Fitting a helical minibinder to a Moraxella thioredoxin family protein

How does a small protein grip a surface that is partly oily and partly polar? The site on this target, a thioredoxin family protein from Moraxella, mixes hydrophobic side chains with charges and accessible backbone. Covering nonpolar surface is generally favorable, but taking water away from a polar group costs energy unless a new partner replaces it.

None of these binders has been made or tested, and all structures and binding effects are computed predictions.

Target sequence: MSPYLTSQPLSFDAIALLTKLGHDRHALRHMEATEFSALRHQILAALQASDTPAWYLLGTDGCHLCHEAQSIIHTALSVCAQMPTVCALDLADAADERLVDLLGRHIPILMTDSQLLCYPFGLMDIIPLASSV

Starting binder, 65 residues: NMKEIAEKILSELLPIMYEVQDRYDELIEEYGYDAEKNEEFRETKKLYKLLVVQVTTIMKFLKNN

Folding the sequences together gives this model.
Amino acid sequence: MSPYLTSQPLSFDAIALLTKLGHDRHALRHMEATEFSALRHQILAALQASDTPAWYLLGTDGCHLCHEAQSIIHTALSVCAQMPTVCALDLADAADERLVDLLGRHIPILMTDSQLLCYPFGLMDIIPLASSV
Amino acid sequence: NMKEIAEKILSELLPIMYEVQDRYDELIEEYGYDAEKNEEFRETKKLYKLLVVQVTTIMKFLKNN
């Protein structure tokens, strides 16, 4: 393996945005759509996932709160006109360990097409997101 | 009319669900992964889940009528 083969690293701008979560877990709930789309793409690339029109639940295998998050997300989507696909992603798969350092204490994290929601989040945090498009 | 009554019930339940959710969120912030060991958290969680069922049931009724 080449010593210069790197995974999809996070940009300086992405690290700066994610660092805000350490001060306010709500910091990334109200980003401008284009700005968030760029951040989301980098997170997915760092997790070696394709950027598809889906919601992503970021967590770890065996995480109890991840099961609670999955349950409330499913319930919220059951009353929505649109039911986006929700895909679980494991932070342990991150090619850039800084992603784990920046996000690990905030799991489970729901990443939609427009926002990054750190747990806890409830029914009325999720329903407006599914209704926006 | 039953649709108007359902809307009134929902309007009364939503503030209550927000209060319970706020308490749930506070306990998660305070205890993290140890929250299940706390009796208040377990009781708050039960009530929150009950309210979620009631609210979503009414929302589904309104959606279909």

The binder's first helix lies against the target's stretch from Tyr119 to Asp125 and reaches Arg25. Its second helix meets target residues from Glu68 to Cys80, along with Leu123, Met124 and Ile127. Every substitution is in the binder, and each variant is compared with the parent, the best design up to that point.

Does M59Y undermine what the parent already does well?

Prediction: No, it builds on it by a large margin and becomes the parent. On the second helix, Met59 touches the target's Val79, Met124 and Ile127. Tyr59 keeps Val79 and Ile127 but leaves Met124, and the binder's Lys45 loses its salt bridge to target Glu68. A rigid ring may cover this hydrophobic patch well, but the contacts do not explain so large a gain.

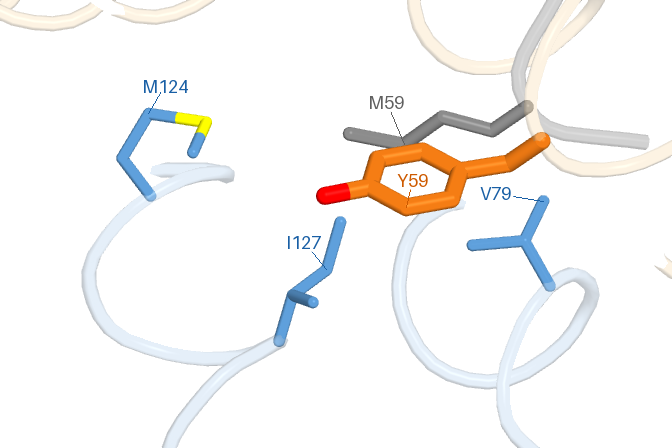
M59Y beside target Val79, Met124 and Ile127, with the old side chain gray, the new one orange and target residues blue. Throughout, dashed lines are the polar contacts of just the one model drawn; the text goes by what most predictions agree on, which may be fewer bonds.

Is the Y18N variant a poorer binder than the parent?

Prediction: Yes, a poorer binder, so Tyr18 stays. Both side chains touch the target's Met124 from the first helix, but a small polar amide probably covers methionine less well than an aromatic ring. The binder's Val52 also loses contact with target Leu123.

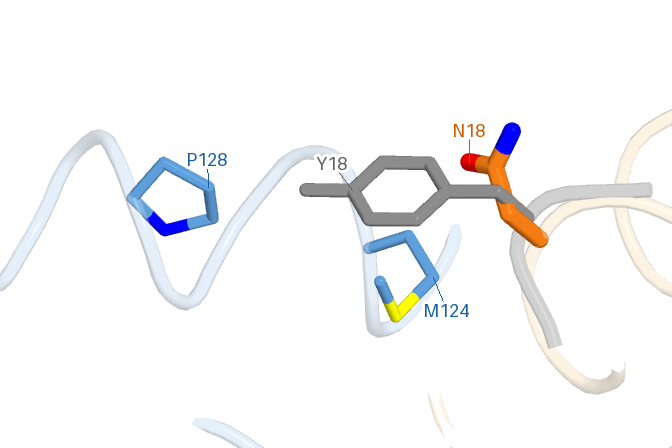
Y18N with target Met124 and Pro128.

What does E29K/Y48T do to complex formation?

Prediction: Complex formation is strongly disfavored, with no reliable binding arrangement, and the parent stands. The binder's Glu29 touches target Pro120 and forms a salt bridge with Arg25, while its Tyr48 hydrogen-bonds to the backbone of target Leu123. Lysine would bring positive charge toward the arginine, and threonine is probably too short to reach that backbone. Either could be responsible.

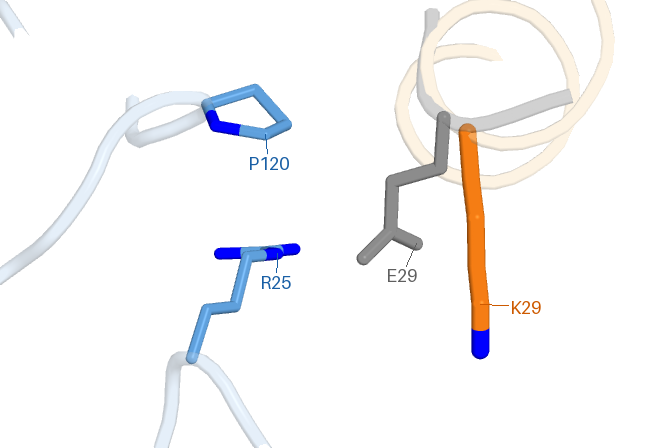
E29K overlaid on the parent's pose, with target Arg25 and Pro120.

Any binding penalty from E29Y/V52A?

Prediction: None, and no bonus either, so the parent is kept. Tyr29 gives up the salt bridge but still lies against the target's Arg25 and Pro120, and the binder's Asp25 gains contact with target Phe121. Val52 rests on target Ile72 and Leu123, whereas Ala52 only grazes Leu123. The binder's Met17, Val55 and Thr56 also lose that leucine. A gain on one helix may offset a loss on the other.

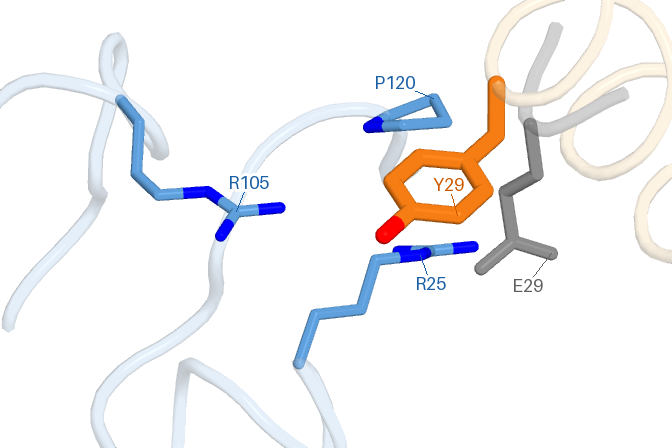
E29Y with target Arg25, Arg105 and Pro120.

Does E29I/K60L weaken the parent's hold on the target?

Prediction: No, it strengthens it, and both substitutions enter the new parent. Ile29 touches the target's Arg25 and Pro120 as glutamate does, without the salt bridge. On the second helix, Leu60 takes over lysine's contact with target Val79. Nonpolar side chains may cover these surfaces at a lower cost in lost hydration, although this variant cannot divide the credit.

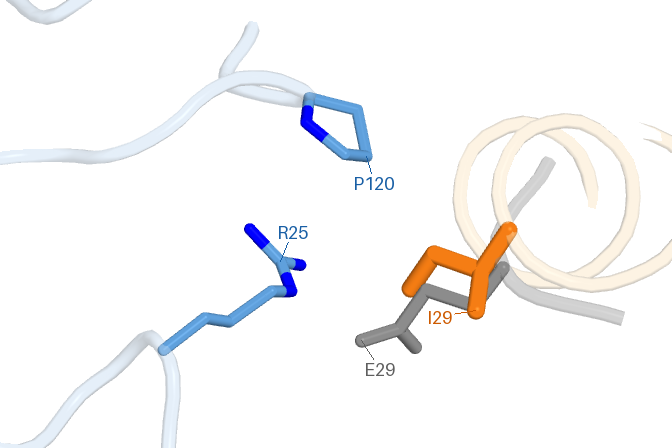
E29I with target Arg25 and Pro120.

Does the T56M variant bind less well than the parent?

Prediction: Yes, less well, and Thr56 remains. Threonine sits against the target's Val79 and Leu123. Methionine adds Thr75, and the binder's Lys63 picks up Val79. However, the binder's Val52 loses target Ile72, Val55 loses Leu123, and Lys49 loses its salt bridge to Glu68. The longer side chain probably pushes part of the second helix away.

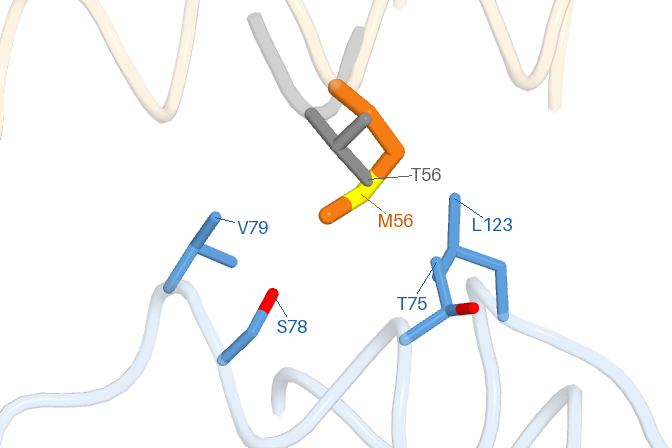
T56M with target Thr75, Ser78, Val79 and Leu123.

How does Q21Y affect complex formation?

Prediction: It is heavily disfavored, leaving no credible complex, and the variant is dropped. From the first helix, Gln21 touches the target's Gly122 and Met124 and hydrogen-bonds to Asp125 and the backbone of Leu123 and Met124. An amide can both donate and accept hydrogen bonds in a compact space, and a bulky phenol probably cannot reproduce that geometry.

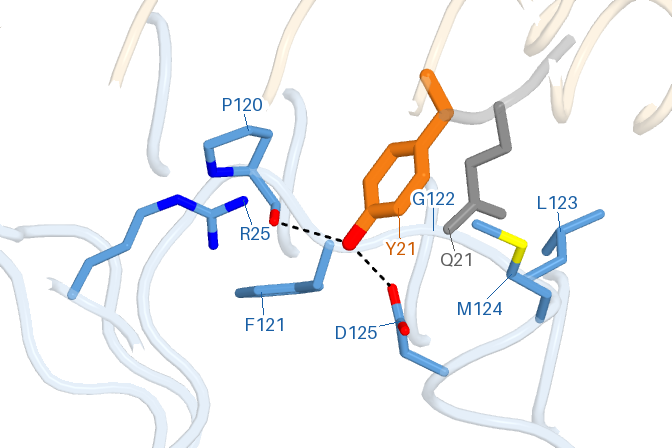
Q21Y with the target stretch from Pro120 to Asp125 and Arg25.

Is there a binding cost to K45H?

Prediction: Yes, a penalty, so Lys45 is retained. On the second helix, this lysine only brushes the target's Glu68, and histidine makes no lasting contact. The binder's Lys49 also loses its salt bridge to Glu68. Less positive charge near the glutamate may matter, but such marginal contacts are a thin explanation.

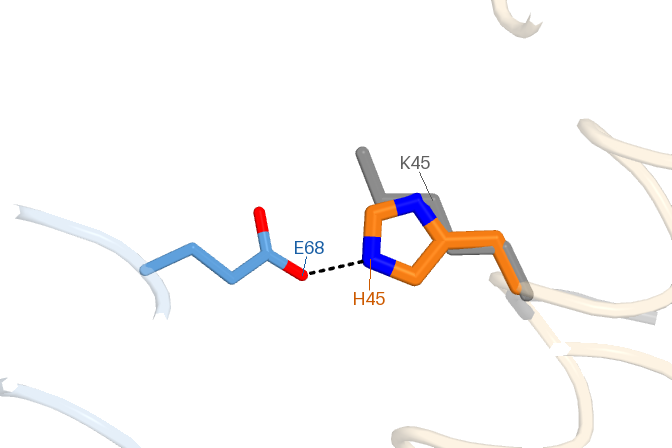
K45H with target Glu68.

Does T56N undermine the parent's fit?

Prediction: Yes, severely; no dependable complex emerges, and the parent is unchanged. Asparagine is near threonine in size but lacks the methyl group and early branching that seem to suit the target's Val79 and Leu123. Its amide may be stranded against nonpolar surface.

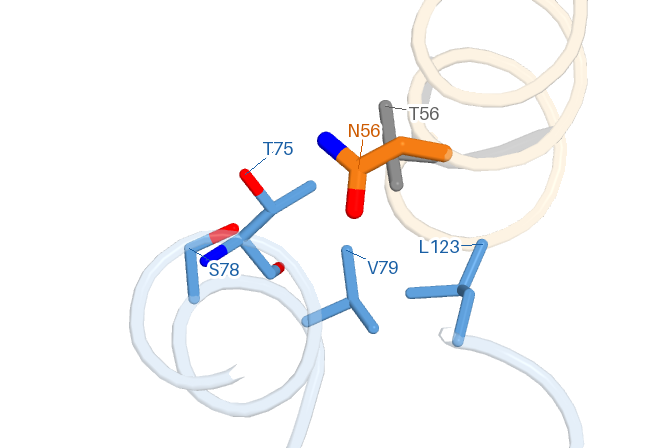
T56N with target Thr75, Ser78, Val79 and Leu123.

Is the Q21M/V52F variant a poorer binder than the parent?

Prediction: Yes, far poorer, without a convincing placement on the target, and it is set aside. Met21 cannot replace glutamine's hydrogen bonds to target Leu123, Met124 and Asp125. Phe52 may be too large for valine's space against target Ile72 and Leu123. The two effects cannot be separated here.

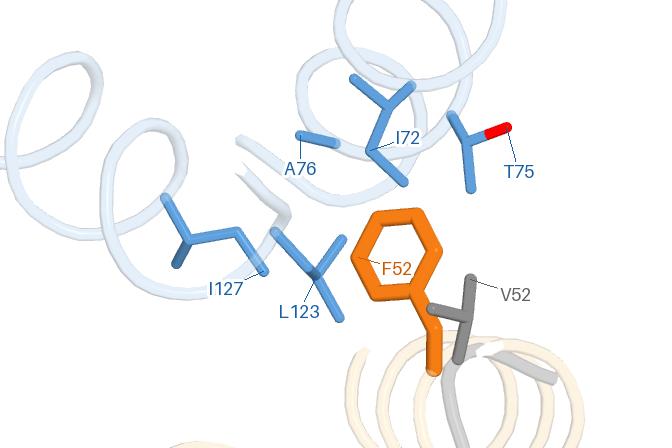
V52F overlaid on the parent's pose, with target Ile72, Thr75, Ala76, Leu123 and Ile127.

What does D25L do to complex formation?

Prediction: Complex formation is favored, and this variant becomes the parent. On the first helix, Asp25 touches the target's Pro120 and lies near the like-charged Asp125. Leucine removes that repulsion and contacts both Pro120 and Phe121, which probably explains the gain. It comes despite the binder's Ile29 losing target Arg25, Val55 loosening from Leu123, and Lys49 losing its salt bridge to Glu68, so that bridge appears dispensable.

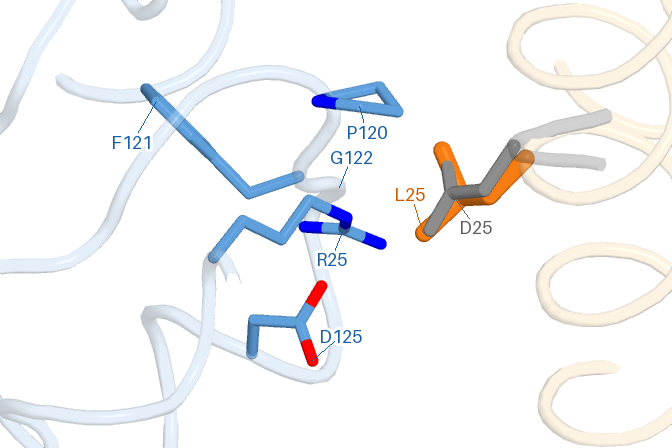
D25L with target Arg25, Pro120, Phe121, Gly122 and Asp125.

Any binding penalty from L60K?

Prediction: None, nor any bonus, and Leu60 stays. Both residues touch the target's Val79, lysine presumably through its hydrocarbon stem. This reversal suggests that E29I supplies most of the earlier E29I/K60L gain, though the parent has changed since then.

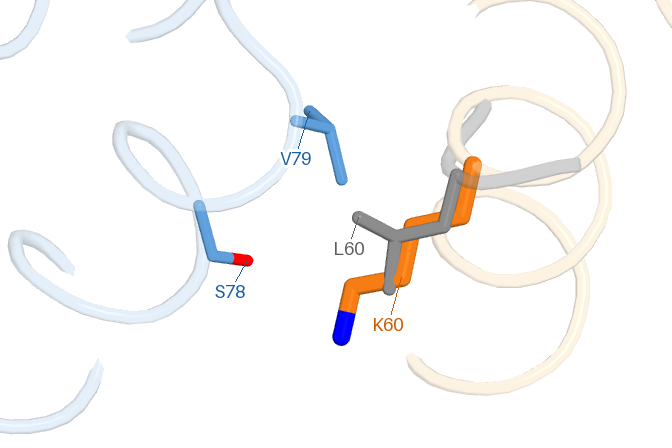
L60K with target Ser78 and Val79.

Does I29F/V55W undercut what the parent does well?

Prediction: Yes, greatly; the binder finds no trustworthy position, and neither substitution is kept. Ile29 rests on target Pro120, and Val55 just skims target Leu123. Since a ring is tolerated at position 29 in E29Y/V52A, crowding by Trp55 is the likelier cause, but it is not tested alone.

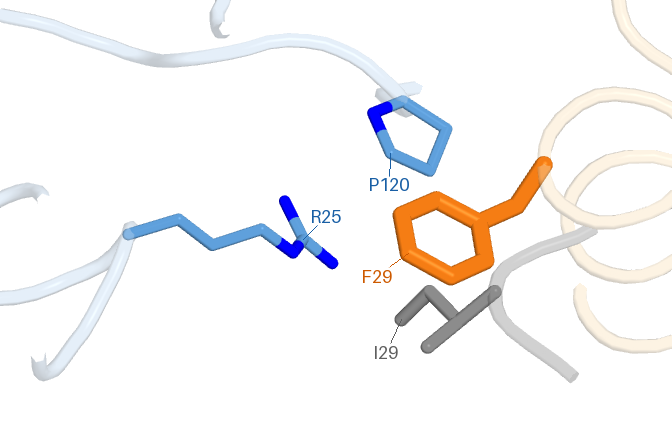
I29F with target Arg25 and Pro120.

Does the V52K/K63Y variant bind less well than the parent?

Prediction: Yes, much less well, with no well-defined complex, so the parent holds. Lys52 would put a charge where valine meets the target's hydrophobic Ile72 and Leu123. Tyr63 replaces a lysine that touches target Val79 and hydrogen-bonds to the backbone of Ser78 and Cys80. Either change could be damaging.

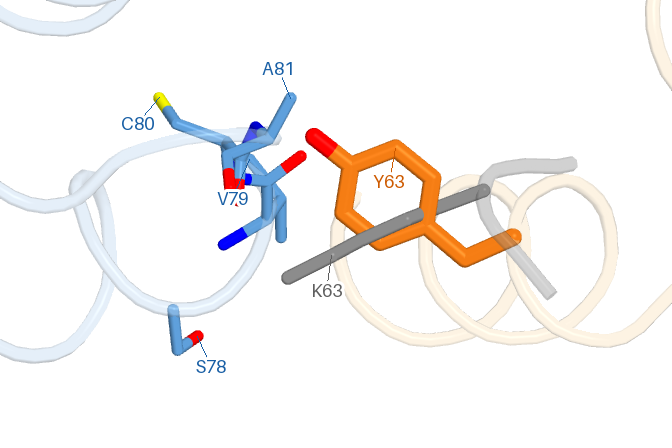
K63Y overlaid on the parent's pose, with target Ser78, Val79, Cys80 and Ala81.

How does T56W affect complex formation?

Prediction: It is strongly disfavored, the binding arrangement is uncertain, and threonine stays. In this parent, Thr56 nestles against the target's Thr75, Val79 and Leu123. As the methionine variant also suggests, there is probably too little room for a large side chain, even a hydrophobic one.

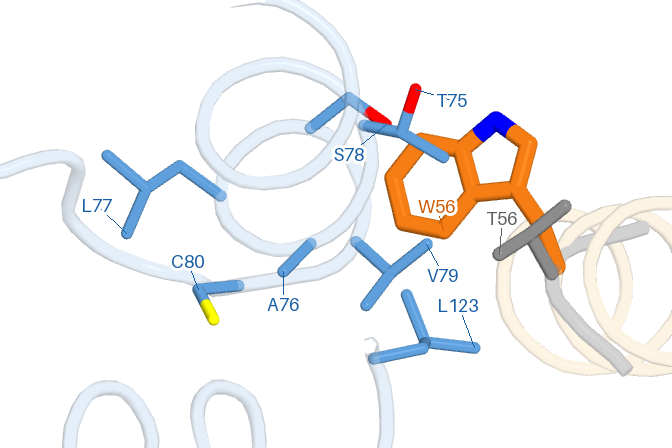
T56W overlaid on the parent's pose, with target Thr75, Ser78, Val79 and Leu123.

Is there a binding cost to Q21N?

Prediction: No cost and no gain, so Gln21 is kept. The shorter asparagine loses contact with target Gly122 but still touches Met124 and hydrogen-bonds to Asp125 and the backbone of Leu123 and Met124. The binder's Asp22 now lies near the like-charged Asp125. The amide seems to matter more than its exact reach.

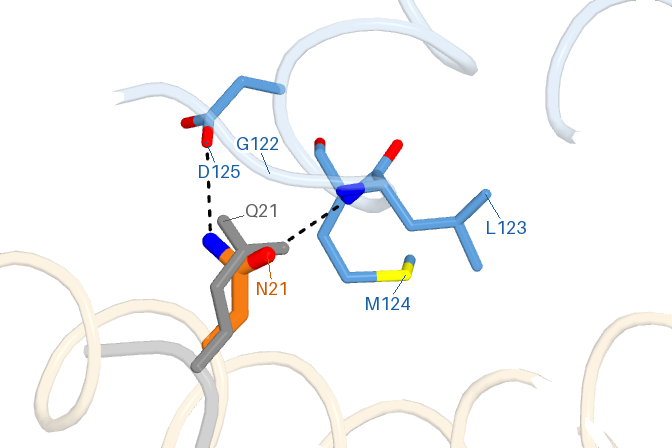
Q21N with target Gly122, Leu123, Met124 and Asp125.

Does Y59M undermine the parent's fit?

Prediction: No, it keeps pace, and Tyr59 remains. Both side chains touch the target's Val79 and Ile127. Tyrosine's large early advantage is absent here, perhaps because the later substitutions make the complex less dependent on it. The contacts do not settle the matter.

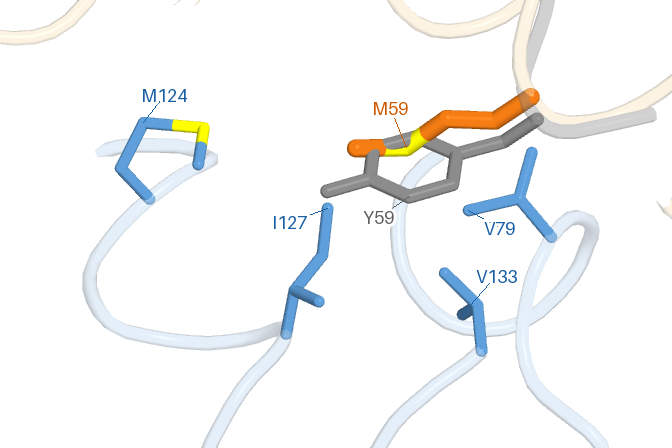
Y59M with target Val79, Met124, Ile127 and Val133.

Is the Q54L/T56V variant a poorer binder than the parent?

Prediction: No, an equivalent binder, and the parent is retained. Neither glutamine nor leucine at position 54 engages the target consistently. Val56 has almost the shape of threonine and keeps its contacts with target Thr75, Val79 and Leu123, suggesting that shape counts for more than the hydroxyl.

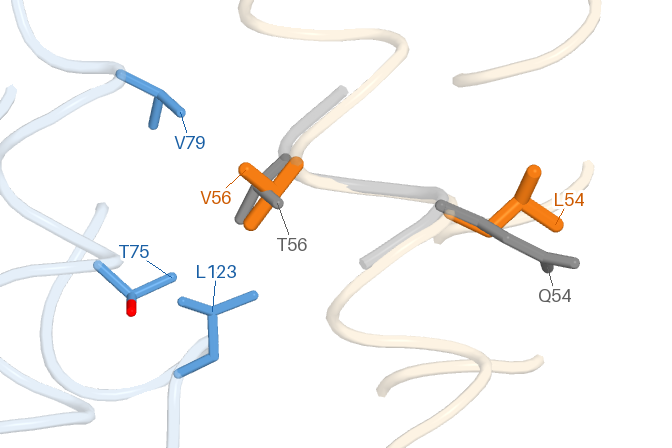
Q54L/T56V with target Thr75, Val79 and Leu123.

What does L25F/Y59R do to complex formation?

Prediction: Complex formation is sharply disfavored, no reliable pose is found, and the variant is discarded. Phe25 may crowd the target's Pro120 and Phe121, where leucine fits. Arg59 would bring charge to the target's Val79 and Ile127, which accept uncharged tyrosine or methionine. Neither substitution can be singled out.

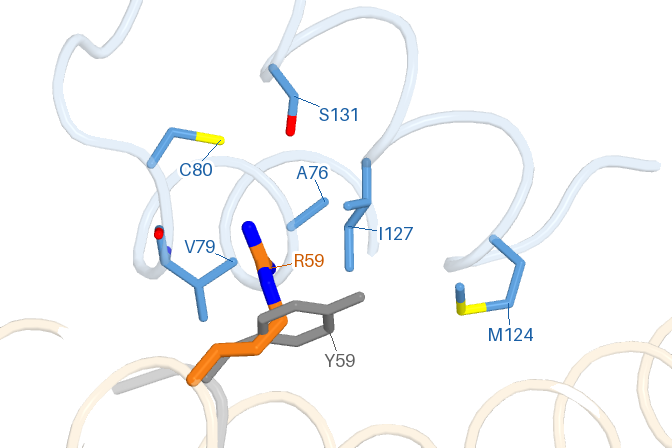
Y59R overlaid on the parent's pose, with target Val79, Met124 and Ile127.

The best design overall is D25L/E29I/M59Y/K60L. It is predicted to bind far better than the starting binder, and its interface is modelled with confidence.

Final sequence: NMKEIAEKILSELLPIMYEVQDRYLELIIEYGYDAEKNEEFRETKKLYKLLVVQVTTIYLFLKNN

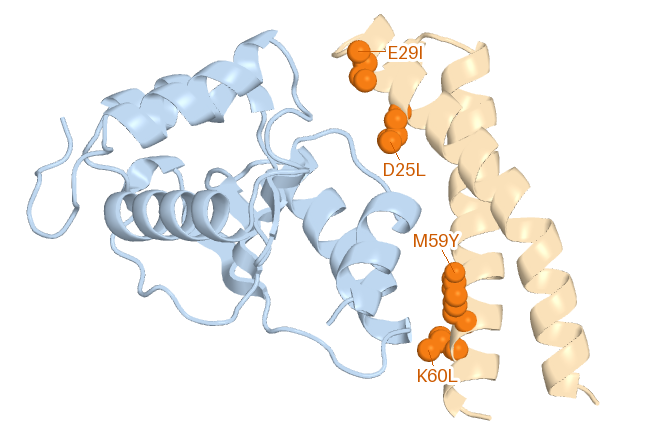
The whole final complex, with the target pale blue, the binder pale orange and side chains that differ from the start as orange spheres.

What does this target want from a binder? On the first helix, the predictions favor an amide, glutamine or asparagine, at position 21 to hydrogen-bond with the target's Asp125 and nearby backbone. Around it they favor nonpolar cover: the binder's Leu14, Met17 and Tyr18 on target Met124, and its Leu25, Ile28 and Ile29 on target Pro120 and its neighbors.

On the second helix, they favor compact, branched side chains against the target's Leu123, with valine at 52 and threonine or valine at 56. Position 59 takes tyrosine or, in the final background, methionine, and position 60 accepts leucine or lysine. The binder's Tyr48 and Lys63 hydrogen-bond to target backbone and are sensible to keep, though neither is changed alone.

The predictions argue against an acid at binder position 25, a ring at 21, asparagine at 18 or 56, histidine at 45, and bulk at 56. Paired substitutions also cast doubt on large rings at 52 or 55 and positive charge at 29, 52 or 59.